# A Study Guide to Binding Ribosomal Protein L29

The surface covered here joins two kinds of chemistry: a greasy groove between helical stretches, and beside it a patch of positive charge. It belongs to the 50S ribosomal protein L29 from Acidobacteriota, a component of the large ribosomal subunit. The binder is an antibody Fv with a heavy and a light chain. Structures and outcomes alike are computed, not measured, so whether any design really binds is unknown.

Target sequence: MAFMGGSAYAMANSLTDGYILPSPVNLKRLTTEELRELQFEVEKLLRDLRGIIPDQADSLALQKRNQRLMRLQQALSVIASFASLRARGRA

Starting design: VH: EVQLVESGGGLVQPGGSLRLSCAASGYTFSFYIINWVRQAPGKGLEWVGDIDPGDGSTNYNQNFKDRFTISRDKSKNTAYLQMNSLRAEDTAVYYCARENGFDSDTGALDYWGQGTLVTVSS VL: DIQMTQSPSSLSASVGDRVTITCRASESLNFFGFILLNWFQQKPGKAPKLLIYSASSLQSGVPSRFSGSGSGTDFTLTISSLQPEDFATYYCHQTLLLPYAFGQGTKVEIK

Predicted complex (target, then binder):
């Protein structure tokens, strides 16, 4: 149960595009280091996407950007929360 | 029809080794996690570990201190539980069960084999 | 690791009775809308059978007299009208964190 798609980068892109959802089933099989790698890739994609401002007259591009931002923000929240839960459960 | 069949159980002396098999049929083997669960006589269920048949990655209950190894052979649609340095407390019925992760994100063990008995006695 | 505790350890009831079994987790099993708690039935000499997943969702083929409820750390399995074939041991099971954990079981005997 390593990264879906073979890498943290591939998994982060699949989360961005909605091909997979961040869930306990997907995350619990990643090691702590793998979770950190996934979190890094999601943060990078989120930062990159925030830096791209589409033409405000292009409503489709704005809608797609907002969907991807929302997916990345949700994924980051879920990943960080799961890592914290797992660390606390080990204590 | 989804079917899991365990085999390979039997009588073994303490310190011995035994390999159990879990033959799967009726579904796409690589899509569902296989769990090993054991039950000592008159006792409850204890999770042993699991394997992703797609990439071969595994997880284990720490109580077994690396004495158990889970593997699979995709060409035979079969998962294995290799048990080494067996102790009397390892006497149990060993089940394999399919984890529902493909159809839903529940982790529920929706199909089980009939179990195979391992008896460790001097 | 998450510990699961069932109550009672055993009970005896008559056909037609309403039976309630409880399960308590040492940590909340809720996570972003998921509730990672399942219930199993096991008859003597047989493998466990999945009854309830996600705390309250009835597995296909399971009679509607079985129901599950609860969230967080406290969960309940209810059999609304006990039948002779419901004589079994019942287990709760968490799938939020590895290692997975089962409750110690509740044996239901028919009077």
């Amino acid at each position: 149960m390593a990264f879906m798609g073979g890498s943290a980068y591939a998994m982060a892109n699949s989360l961005t595009d909605g091909y997979i959802l961040p869930s306990p089933v997907n995350l619990k099989r990643l090691t702590t280091e793998e979770l950190r790698e996934l979190q890094f890739e999601v943060e990078k994609l989120l930062r990159d996407l925030r830096g791209i401002i589409p033409d405000q007259a292009d409503s489709l591009a704005l809608q797609k950007r907002n969907q991807r931002l929302m997916r990345l923000q949700q994924a980051l929240s879920v990943i960080a929360s799961f890592a914290s839960l797992r660390a606390r459960g080990r204590a | 029809e989804v079917q899991l069949v365990e085999s390979g159980g039997g009588l073994v002396q303490p310190g011995g080794s035994l390999r159990l098999s879990c033959a799967a049929s009726g579904y796409t083997f690589s899509f569902y996690i296989i769990n090993w669960v054991r039950q000592a006589p008159g006792k409850g269920l204890e999770w042993v570990g699991d394997i992703d048949p797609g990439d071969g990655s595994t997880n284990y209950n720490q109580n077994f201190k690396d004495r158990f190894t889970i593997s699979r052979d995709k060409s035979k649609n079969t998962a294995y539980l290799q048990m080494n340095s067996l102790r009397a407390e390892d006497t149990a019925v060993y089940y394999c069960a399919r984890e529902n992760g493909f159809d839903s994100d529940t982790g529920a063990l929706d199909y089980w084999g009939q179990g195979t008995l391992v008896t460790v006695s001097s | 690791d998450i510990q699961m505790t069932q109550s009672p350890s055993s009970l005896s009831a008559s056909v037609g009775d309403r039976v309630t079994i409880t399960c308590r987790a040492s940590e909340s099993l809720n996570f972003f809308g998921f509730i990672l708690l399942n219930w199993f039935q096991q008859k003597p000499g047989k493998a466990p059978k999945l009854l309830i997943y996600s705390a309250s969702s009835l597995q296909s083929g399971v009679p509607s007299r079985f129901s599950g409820s609860g969230s967080g750390t406290d969960f309940t399995l209810t059999i609304s009208s006990l039948q002779p074939e419901d004589f079994a041991t019942y287990y709760c099971h968490q799938t939020l964190l590895l290692p997975y954990a089962f409750g110690q079981g509740t044996k239901v005997e028919i009077k």

Residues are numbered sequentially along each chain. In the starting model, light F31 lies against target P24, V78, S81, F82 and L85, with light F34 and L96 nearby. On the charged side, heavy D50 forms a salt bridge with target R29, and heavy E99 forms them with target K28 and R29. Each mutant below is compared with the best design so far.

## 1. Heavy G101K + light Y100R

Q: Heavy G101 is in CDR-H3 and light Y100 in CDR-L3. What happens when both become basic?

A: The mutant is predicted to be strongly deleterious, so the starting design stays. Light Y100 had hydrogen-bonded to target K28 and R29 and rested on K28, while heavy G101 only grazed V25. The mutant has no reliable modelled pose. A likely reason is repulsion between the added positive charges and the target's own.

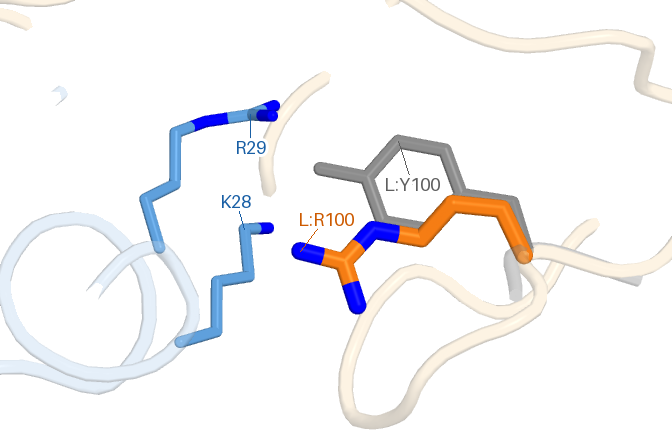
Light Y100R laid onto the earlier design's pose, with target K28 and R29; the old side chain is gray, the new one orange and the target's residues blue. Only one of the repeated predictions is pictured each time, with dashes for its possible hydrogen bonds; the text follows the consensus of the predictions, so the two can differ.

## 2. Heavy I33T + heavy D105Y

Q: How does the starting design respond to a smaller, polar residue in CDR-H1 and an aromatic one in CDR-H3?

A: The modelled interaction gets stronger, and this mutant becomes the best design so far. Heavy Y105 touches target L21 as well as S23, where D105 reached only S23; the larger aromatic side chain probably covers more surface. Heavy T33 keeps only slight contact with R29. Elsewhere, heavy D50 gains a salt bridge with K28 and D52 one with R29, while heavy E99 loses its bridge to R29 and light T95 its backbone hydrogen bond to K28. The two mutations' effects can't be separated.

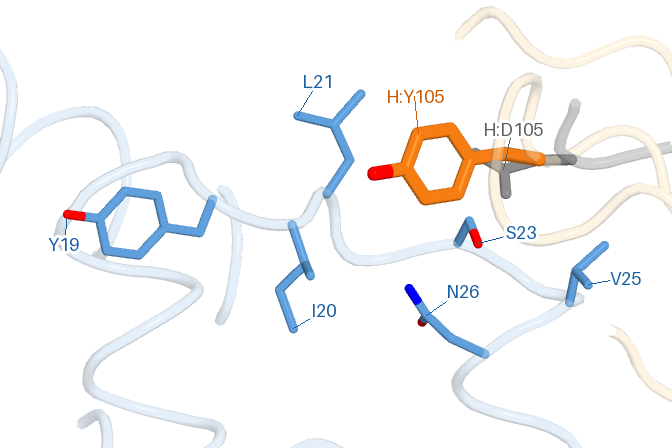
Heavy D105Y with target Y19, I20, L21, S23, V25 and N26.

## 3. Heavy D52S + light F32H

Q: What if heavy D52, in CDR-H2, loses its charge while light F32, in CDR-L1, becomes histidine?

A: This mutant is predicted to be beneficial and is carried forward. Light H32 still lies against target S77, V78 and S81, and adds a hydrogen bond to S81, plausibly because histidine is both aromatic and polar. Heavy S52 gives up the salt bridge with R29 and hardly meets it. The pair improves despite that loss, but neither mutation was tested alone.

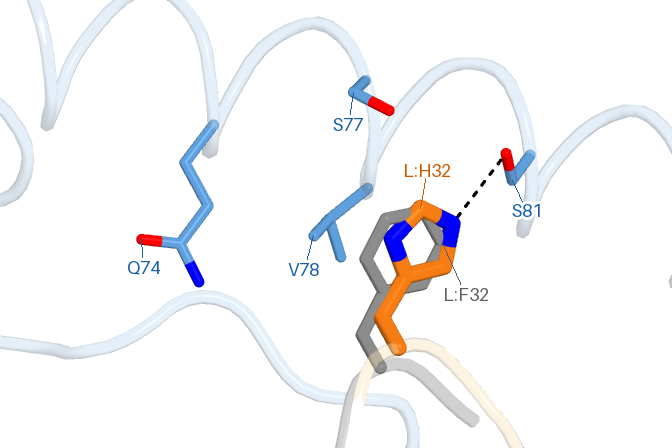
Light F32H with target Q74, S77, V78 and S81.

## 4. Heavy Y105F + heavy G107N

Q: Both mutations fall in CDR-H3. What do they do to the best design so far?

A: They are predicted to be strongly deleterious, and the mutant is dropped. Heavy Y105 had hydrogen-bonded to the backbone of target L21 and touched L21 and S23; F105, lacking the hydroxyl, keeps only the L21 packing. Heavy N107 gains contact with V25 and a hydrogen bond to K28, yet the whole pose shifts. Heavy E99 trades its salt bridge with K28 for one with R29, and light T95 regains its backbone hydrogen bond to K28.

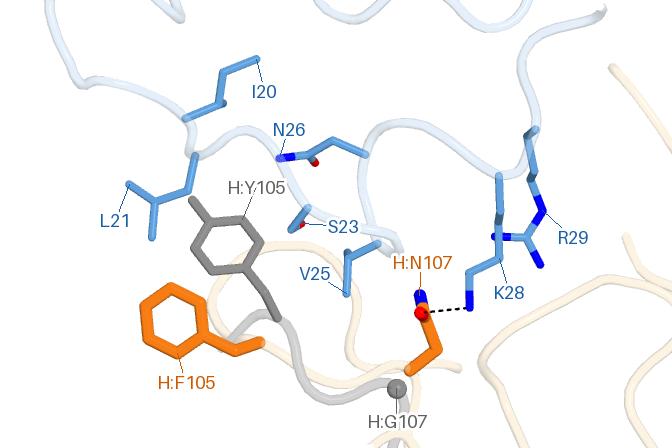
Heavy Y105F and G107N with target I20, L21, S23, V25, N26, K28 and R29.

## 5. Light F31N + light H32A

Q: Can two neighbours in CDR-L1 be made smaller, one of them polar?

A: The prediction is strongly deleterious, and the best design so far is kept. Before, light F31 filled the groove between target P24, V78, S81, F82 and L85, and H32 bonded to S81. Afterwards the model settles on no dependable arrangement. Asparagine probably suits so greasy a groove poorly, though the loss of H32 may share the blame.

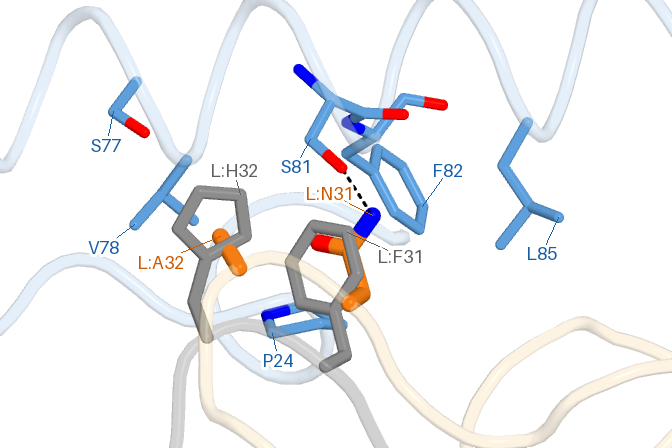
Light F31N and H32A with target P24, S77, V78, S81, F82 and L85.

## 6. Heavy G107R + light F31L

Q: Leucine is greasy too. Can it stand in for light F31 while heavy G107 becomes arginine?

A: Again the modelled interaction gets far weaker, and the mutant is not adopted. No trustworthy pose remains to show new contacts. Leucine is smaller than phenylalanine and has no aromatic ring, so it may fill the groove less well. Heavy G107 had only brushed target V25, and the arginine could equally be at fault.

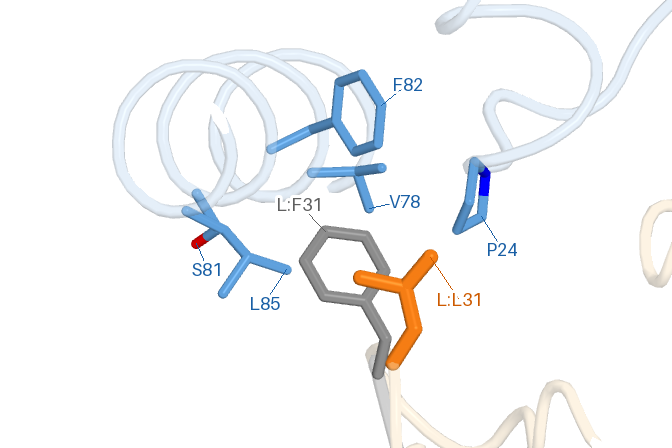
Light F31L laid onto the earlier design's pose, with target P24, V78, S81, F82 and L85.

## 7. Light L36W + light L96T

Q: What follows from a bulkier residue in CDR-L1 and a smaller, more polar one in CDR-L3?

A: This mutant is predicted to be strongly deleterious and is set aside. Light L36 had sat against target P24, and L96 against P24 and L85; the mutant's placement is too uncertain to read. Tryptophan may be too large for its site, and threonine too polar for its own, but the pair hides which matters.

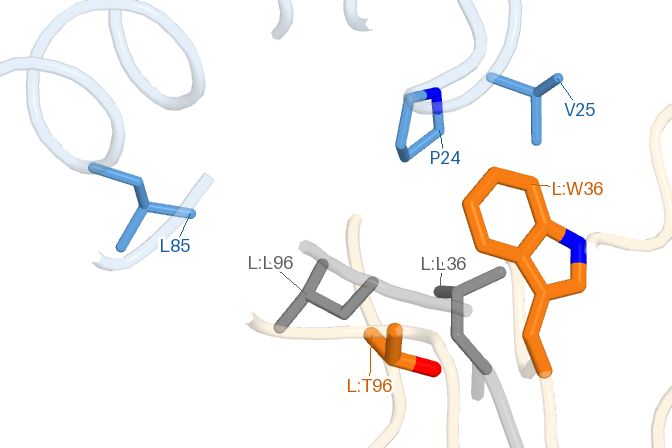
Light L36W and L96T with target P24, V25 and L85.

## 8. Heavy G107L + light T95S

Q: Does a greasy side chain at heavy 107 help, alongside a slight trim at light T95 in CDR-L3?

A: Much the reverse: the modelled interaction gets far weaker, and the best design so far stands. Yet heavy L107 gains packing on target P24, V25 and K28. Light S95 loses the faint touch T95 had on P24 and V25, and light L36 comes away from P24. These contacts don't fully explain so large a drop; new packing alone does not guarantee a better prediction.

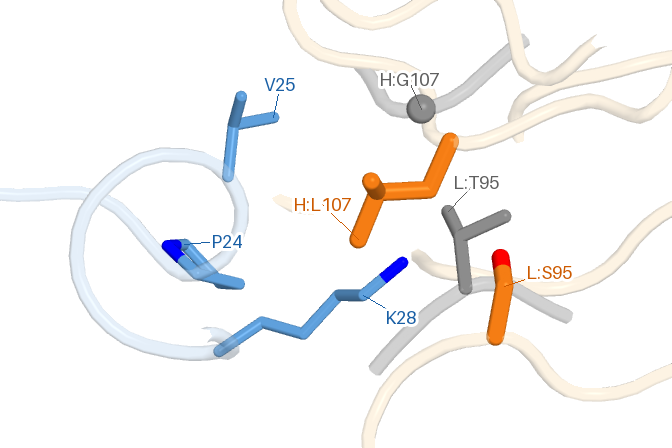
Heavy G107L and light T95S with target P24, V25 and K28.

## 9. Heavy D55Y + light H32Q

Q: How does the design take a tyrosine in CDR-H2 together with glutamine at light 32?

A: It is predicted to be deleterious, and is not kept. Light Q32 retains the hydrogen bond to target S81 and contact with V78 and S81, but leaves S77, perhaps because it lacks histidine's ring. Heavy Y55 exchanges light touches on M1, A2 and R29 for packing and a backbone-directed hydrogen bond at G6. Heavy T33 also gains a hydrogen bond to R29, so the decline is only partly explained.

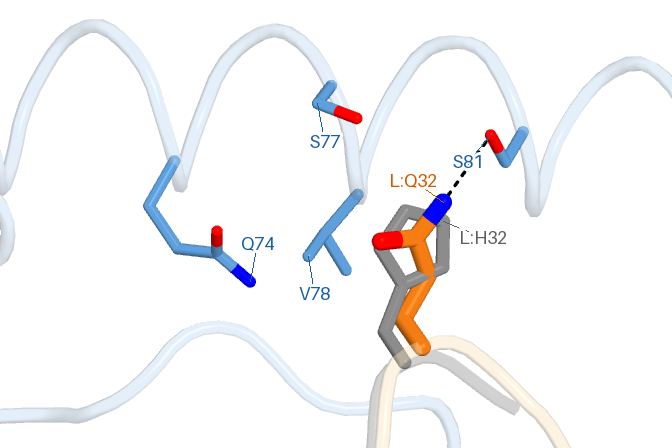
Light H32Q with target Q74, S77, V78 and S81.

## 10. Heavy D50L + light L36F

Q: What if the acid at heavy 50, in CDR-H2, becomes leucine and light L36 becomes phenylalanine?

A: The mutant is predicted to be strongly deleterious, and is rejected. Heavy D50 had formed a salt bridge with target K28, and light L36 had rested on P24; the mutant's pose can't be relied on. Leucine can't pair with a positive charge, which probably hurts, although the larger residue at light 36 may contribute.

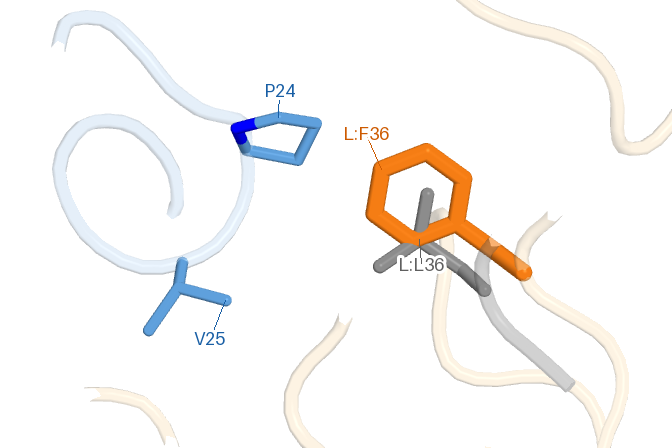
Light L36F with target P24 and V25.

## 11. Heavy D55N + light L96I

Q: Do these two modest changes, in CDR-H2 and CDR-L3, shift the prediction?

A: Hardly: the mutant is predicted to be neutral, and the best design so far is unchanged. Heavy N55 gains hydrogen bonds to the backbone of target R29 and to E34. Light I96 leaves P24 and L85 and just reaches R90, while light F31 loses V78. Gains and losses may roughly cancel.

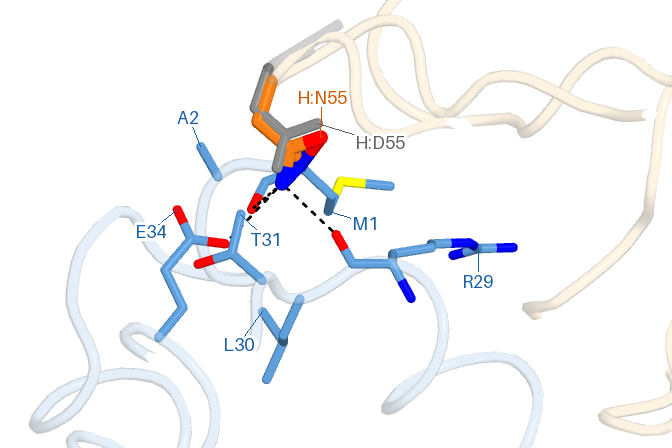
Heavy D55N with target M1, A2, R29, L30, T31 and E34, the old binder laid onto the new pose.

## 12. Heavy N59V + light Y100W

Q: What do a greasy residue in CDR-H2 and a larger aromatic one in CDR-L3 do?

A: They are predicted to be beneficial, and the mutant becomes the best design so far. Light W100 gives up Y100's hydrogen bond to target K28 but still packs there and adds V25, likely thanks to its larger ring system. Heavy V59 packs on R29, where N59 had only skimmed K28. Credit belongs to the pair.

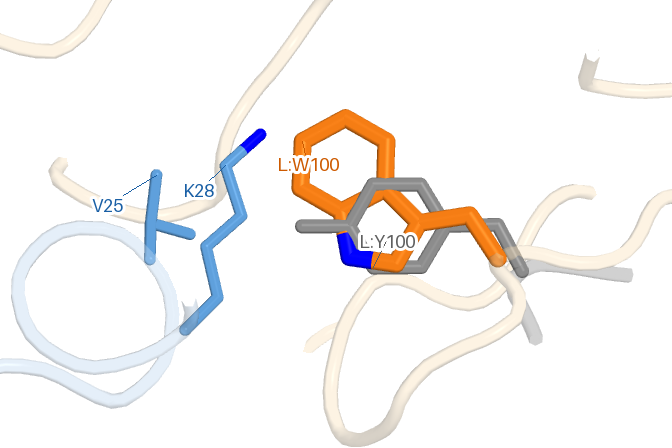
Light Y100W with target V25 and K28.

## 13. Heavy D50V + light F31H

Q: Can valine replace the acid at heavy 50 while histidine takes light 31?

A: The modelled interaction gets much weaker, and the mutant is discarded. Heavy D50 had bridged target K28 and R29, and light F31 had filled its groove among P24, V78, S81, F82 and L85. No firm pose survives. Losing the negative charge beside two basic residues is a plausible cause; histidine, more polar than phenylalanine, may be another.

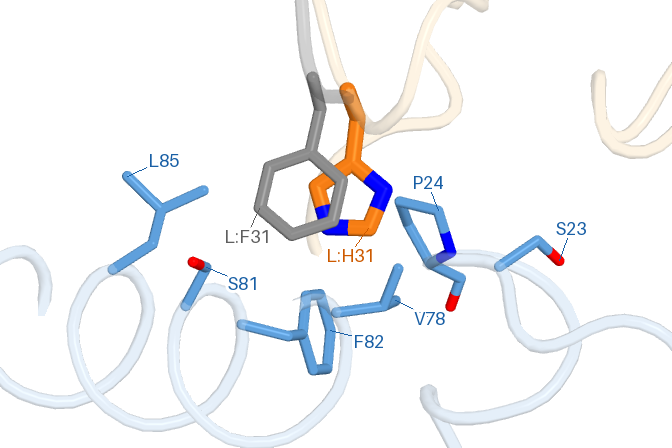
Light F31H laid onto the earlier design's pose, with target S23, P24, V78, S81, F82 and L85.

## 14. Light F31T + light F34I

Q: What if two phenylalanines of CDR-L1 shrink together?

A: This is predicted to be deleterious, so the best design so far remains. Light T31 touches only target P24 of F31's five partners, and I34 keeps S23 but not P24; smaller side chains likely leave the groove underfilled. Light H32 also loses packing on S81, and L96 its hold on P24 and L85. New contacts from heavy S52 to R29, V59 to K28 and the Y105 backbone to S23 don't make up for it.

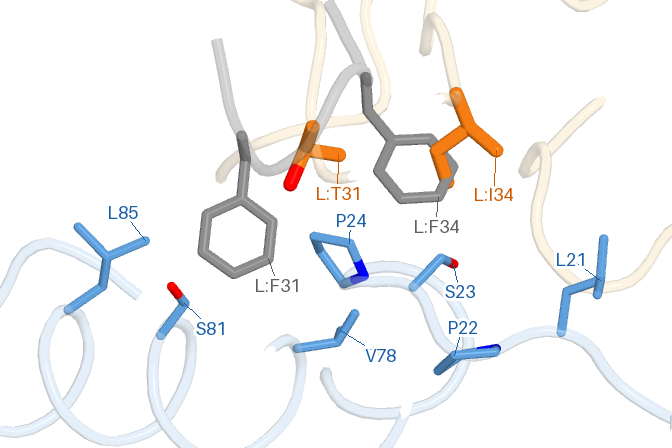
Light F31T and F34I with target L21, P22, S23, P24, V78, S81 and L85.

## 15. Light T95A + light L96F

Q: How much does the prediction change with a smaller residue at light 95 and an aromatic one at 96?

A: Very little: the mutant is predicted to be neutral and is not carried forward. Light F96 still packs on target P24 and L85, and A95 still skims P24 and V25. Heavy V59 gains K28, while light L97 loses L85 and R86. Phenylalanine probably works here because it stays greasy.

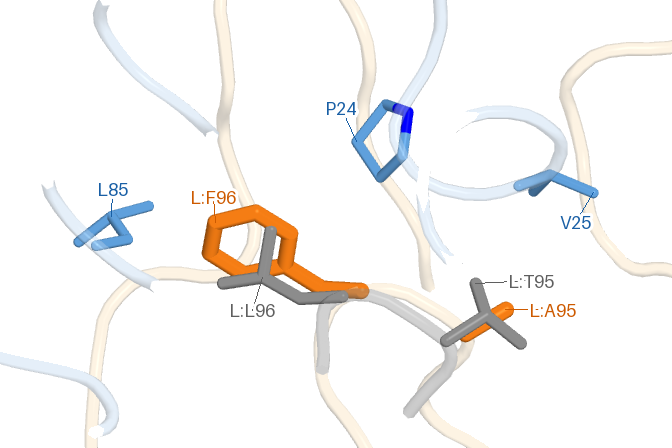
Light L96F and T95A with target P24, V25 and L85.

## 16. Heavy D50Y + light T95S

Q: Could tyrosine, able to hydrogen-bond but uncharged, serve at heavy 50 beside light T95S?

A: The prediction is strongly deleterious, and the best design so far stays. Heavy Y50 loses both salt bridges and merely grazes target K28, probably because it carries no negative charge. Light S95 makes no lasting contact. Heavy S57 and V59 lose their hold on R29, and light L97 leaves R86, outweighing new contacts from heavy Y105 to N26 and light F34 to L21 and P22.

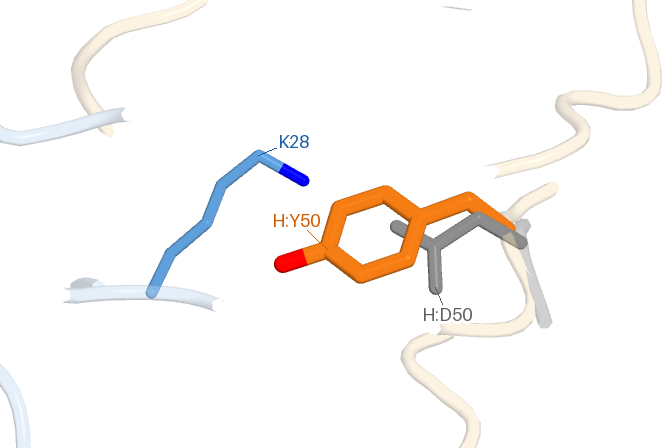
Heavy D50Y with target K28, the old binder laid onto the new pose.

## The overall best design

The best design overall is the mutant from section 12. It carries heavy I33T, D52S, N59V and D105Y with light F32H and Y100W, and is predicted to be far better than the start.

Final design: VH: EVQLVESGGGLVQPGGSLRLSCAASGYTFSFYTINWVRQAPGKGLEWVGDISPGDGSTVYNQNFKDRFTISRDKSKNTAYLQMNSLRAEDTAVYYCARENGFDSYTGALDYWGQGTLVTVSS VL: DIQMTQSPSSLSASVGDRVTITCRASESLNFHGFILLNWFQQKPGKAPKLLIYSASSLQSGVPSRFSGSGSGTDFTLTISSLQPEDFATYYCHQTLLLPWAFGQGTKVEIK

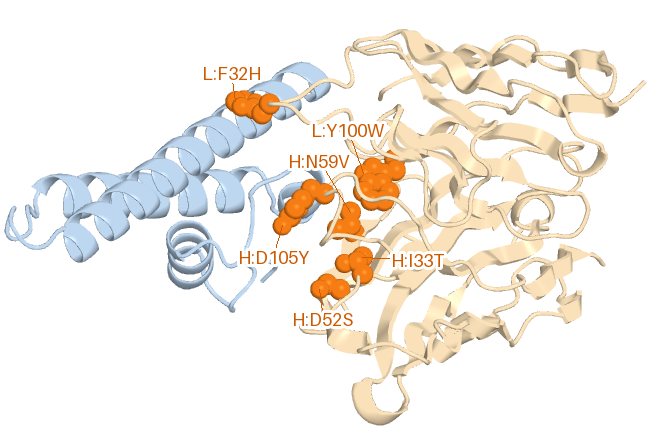
The whole final complex, target pale blue and binder pale orange, with side chains that differ from the start as orange spheres.

## What this target wants from a binder

The predictions favor an acid at heavy 50, facing target K28 and R29: leucine, valine and tyrosine all coincide with large losses, though always beside a second mutation. Heavy E99, never varied, adds a salt bridge with K28.

In the groove, they favor phenylalanine at light 31. Asparagine, leucine, histidine and threonine all accompany weaker predictions, again in pairs. Light 96 seems to need a greasy side chain, since isoleucine and phenylalanine are tolerated, while threonine appears in a failing pair. Leucine looks safest at light 36, where both larger aromatics tried sit in failing pairs.

Histidine suits light 32, combining packing with a hydrogen bond to S81. A large aromatic fits light 100, and tyrosine fits heavy 105. What to avoid is added positive charge near K28 and R29, polar or undersized residues in the groove, and, more tentatively, any side chain at heavy 107, where asparagine, arginine and leucine all belong to failing pairs.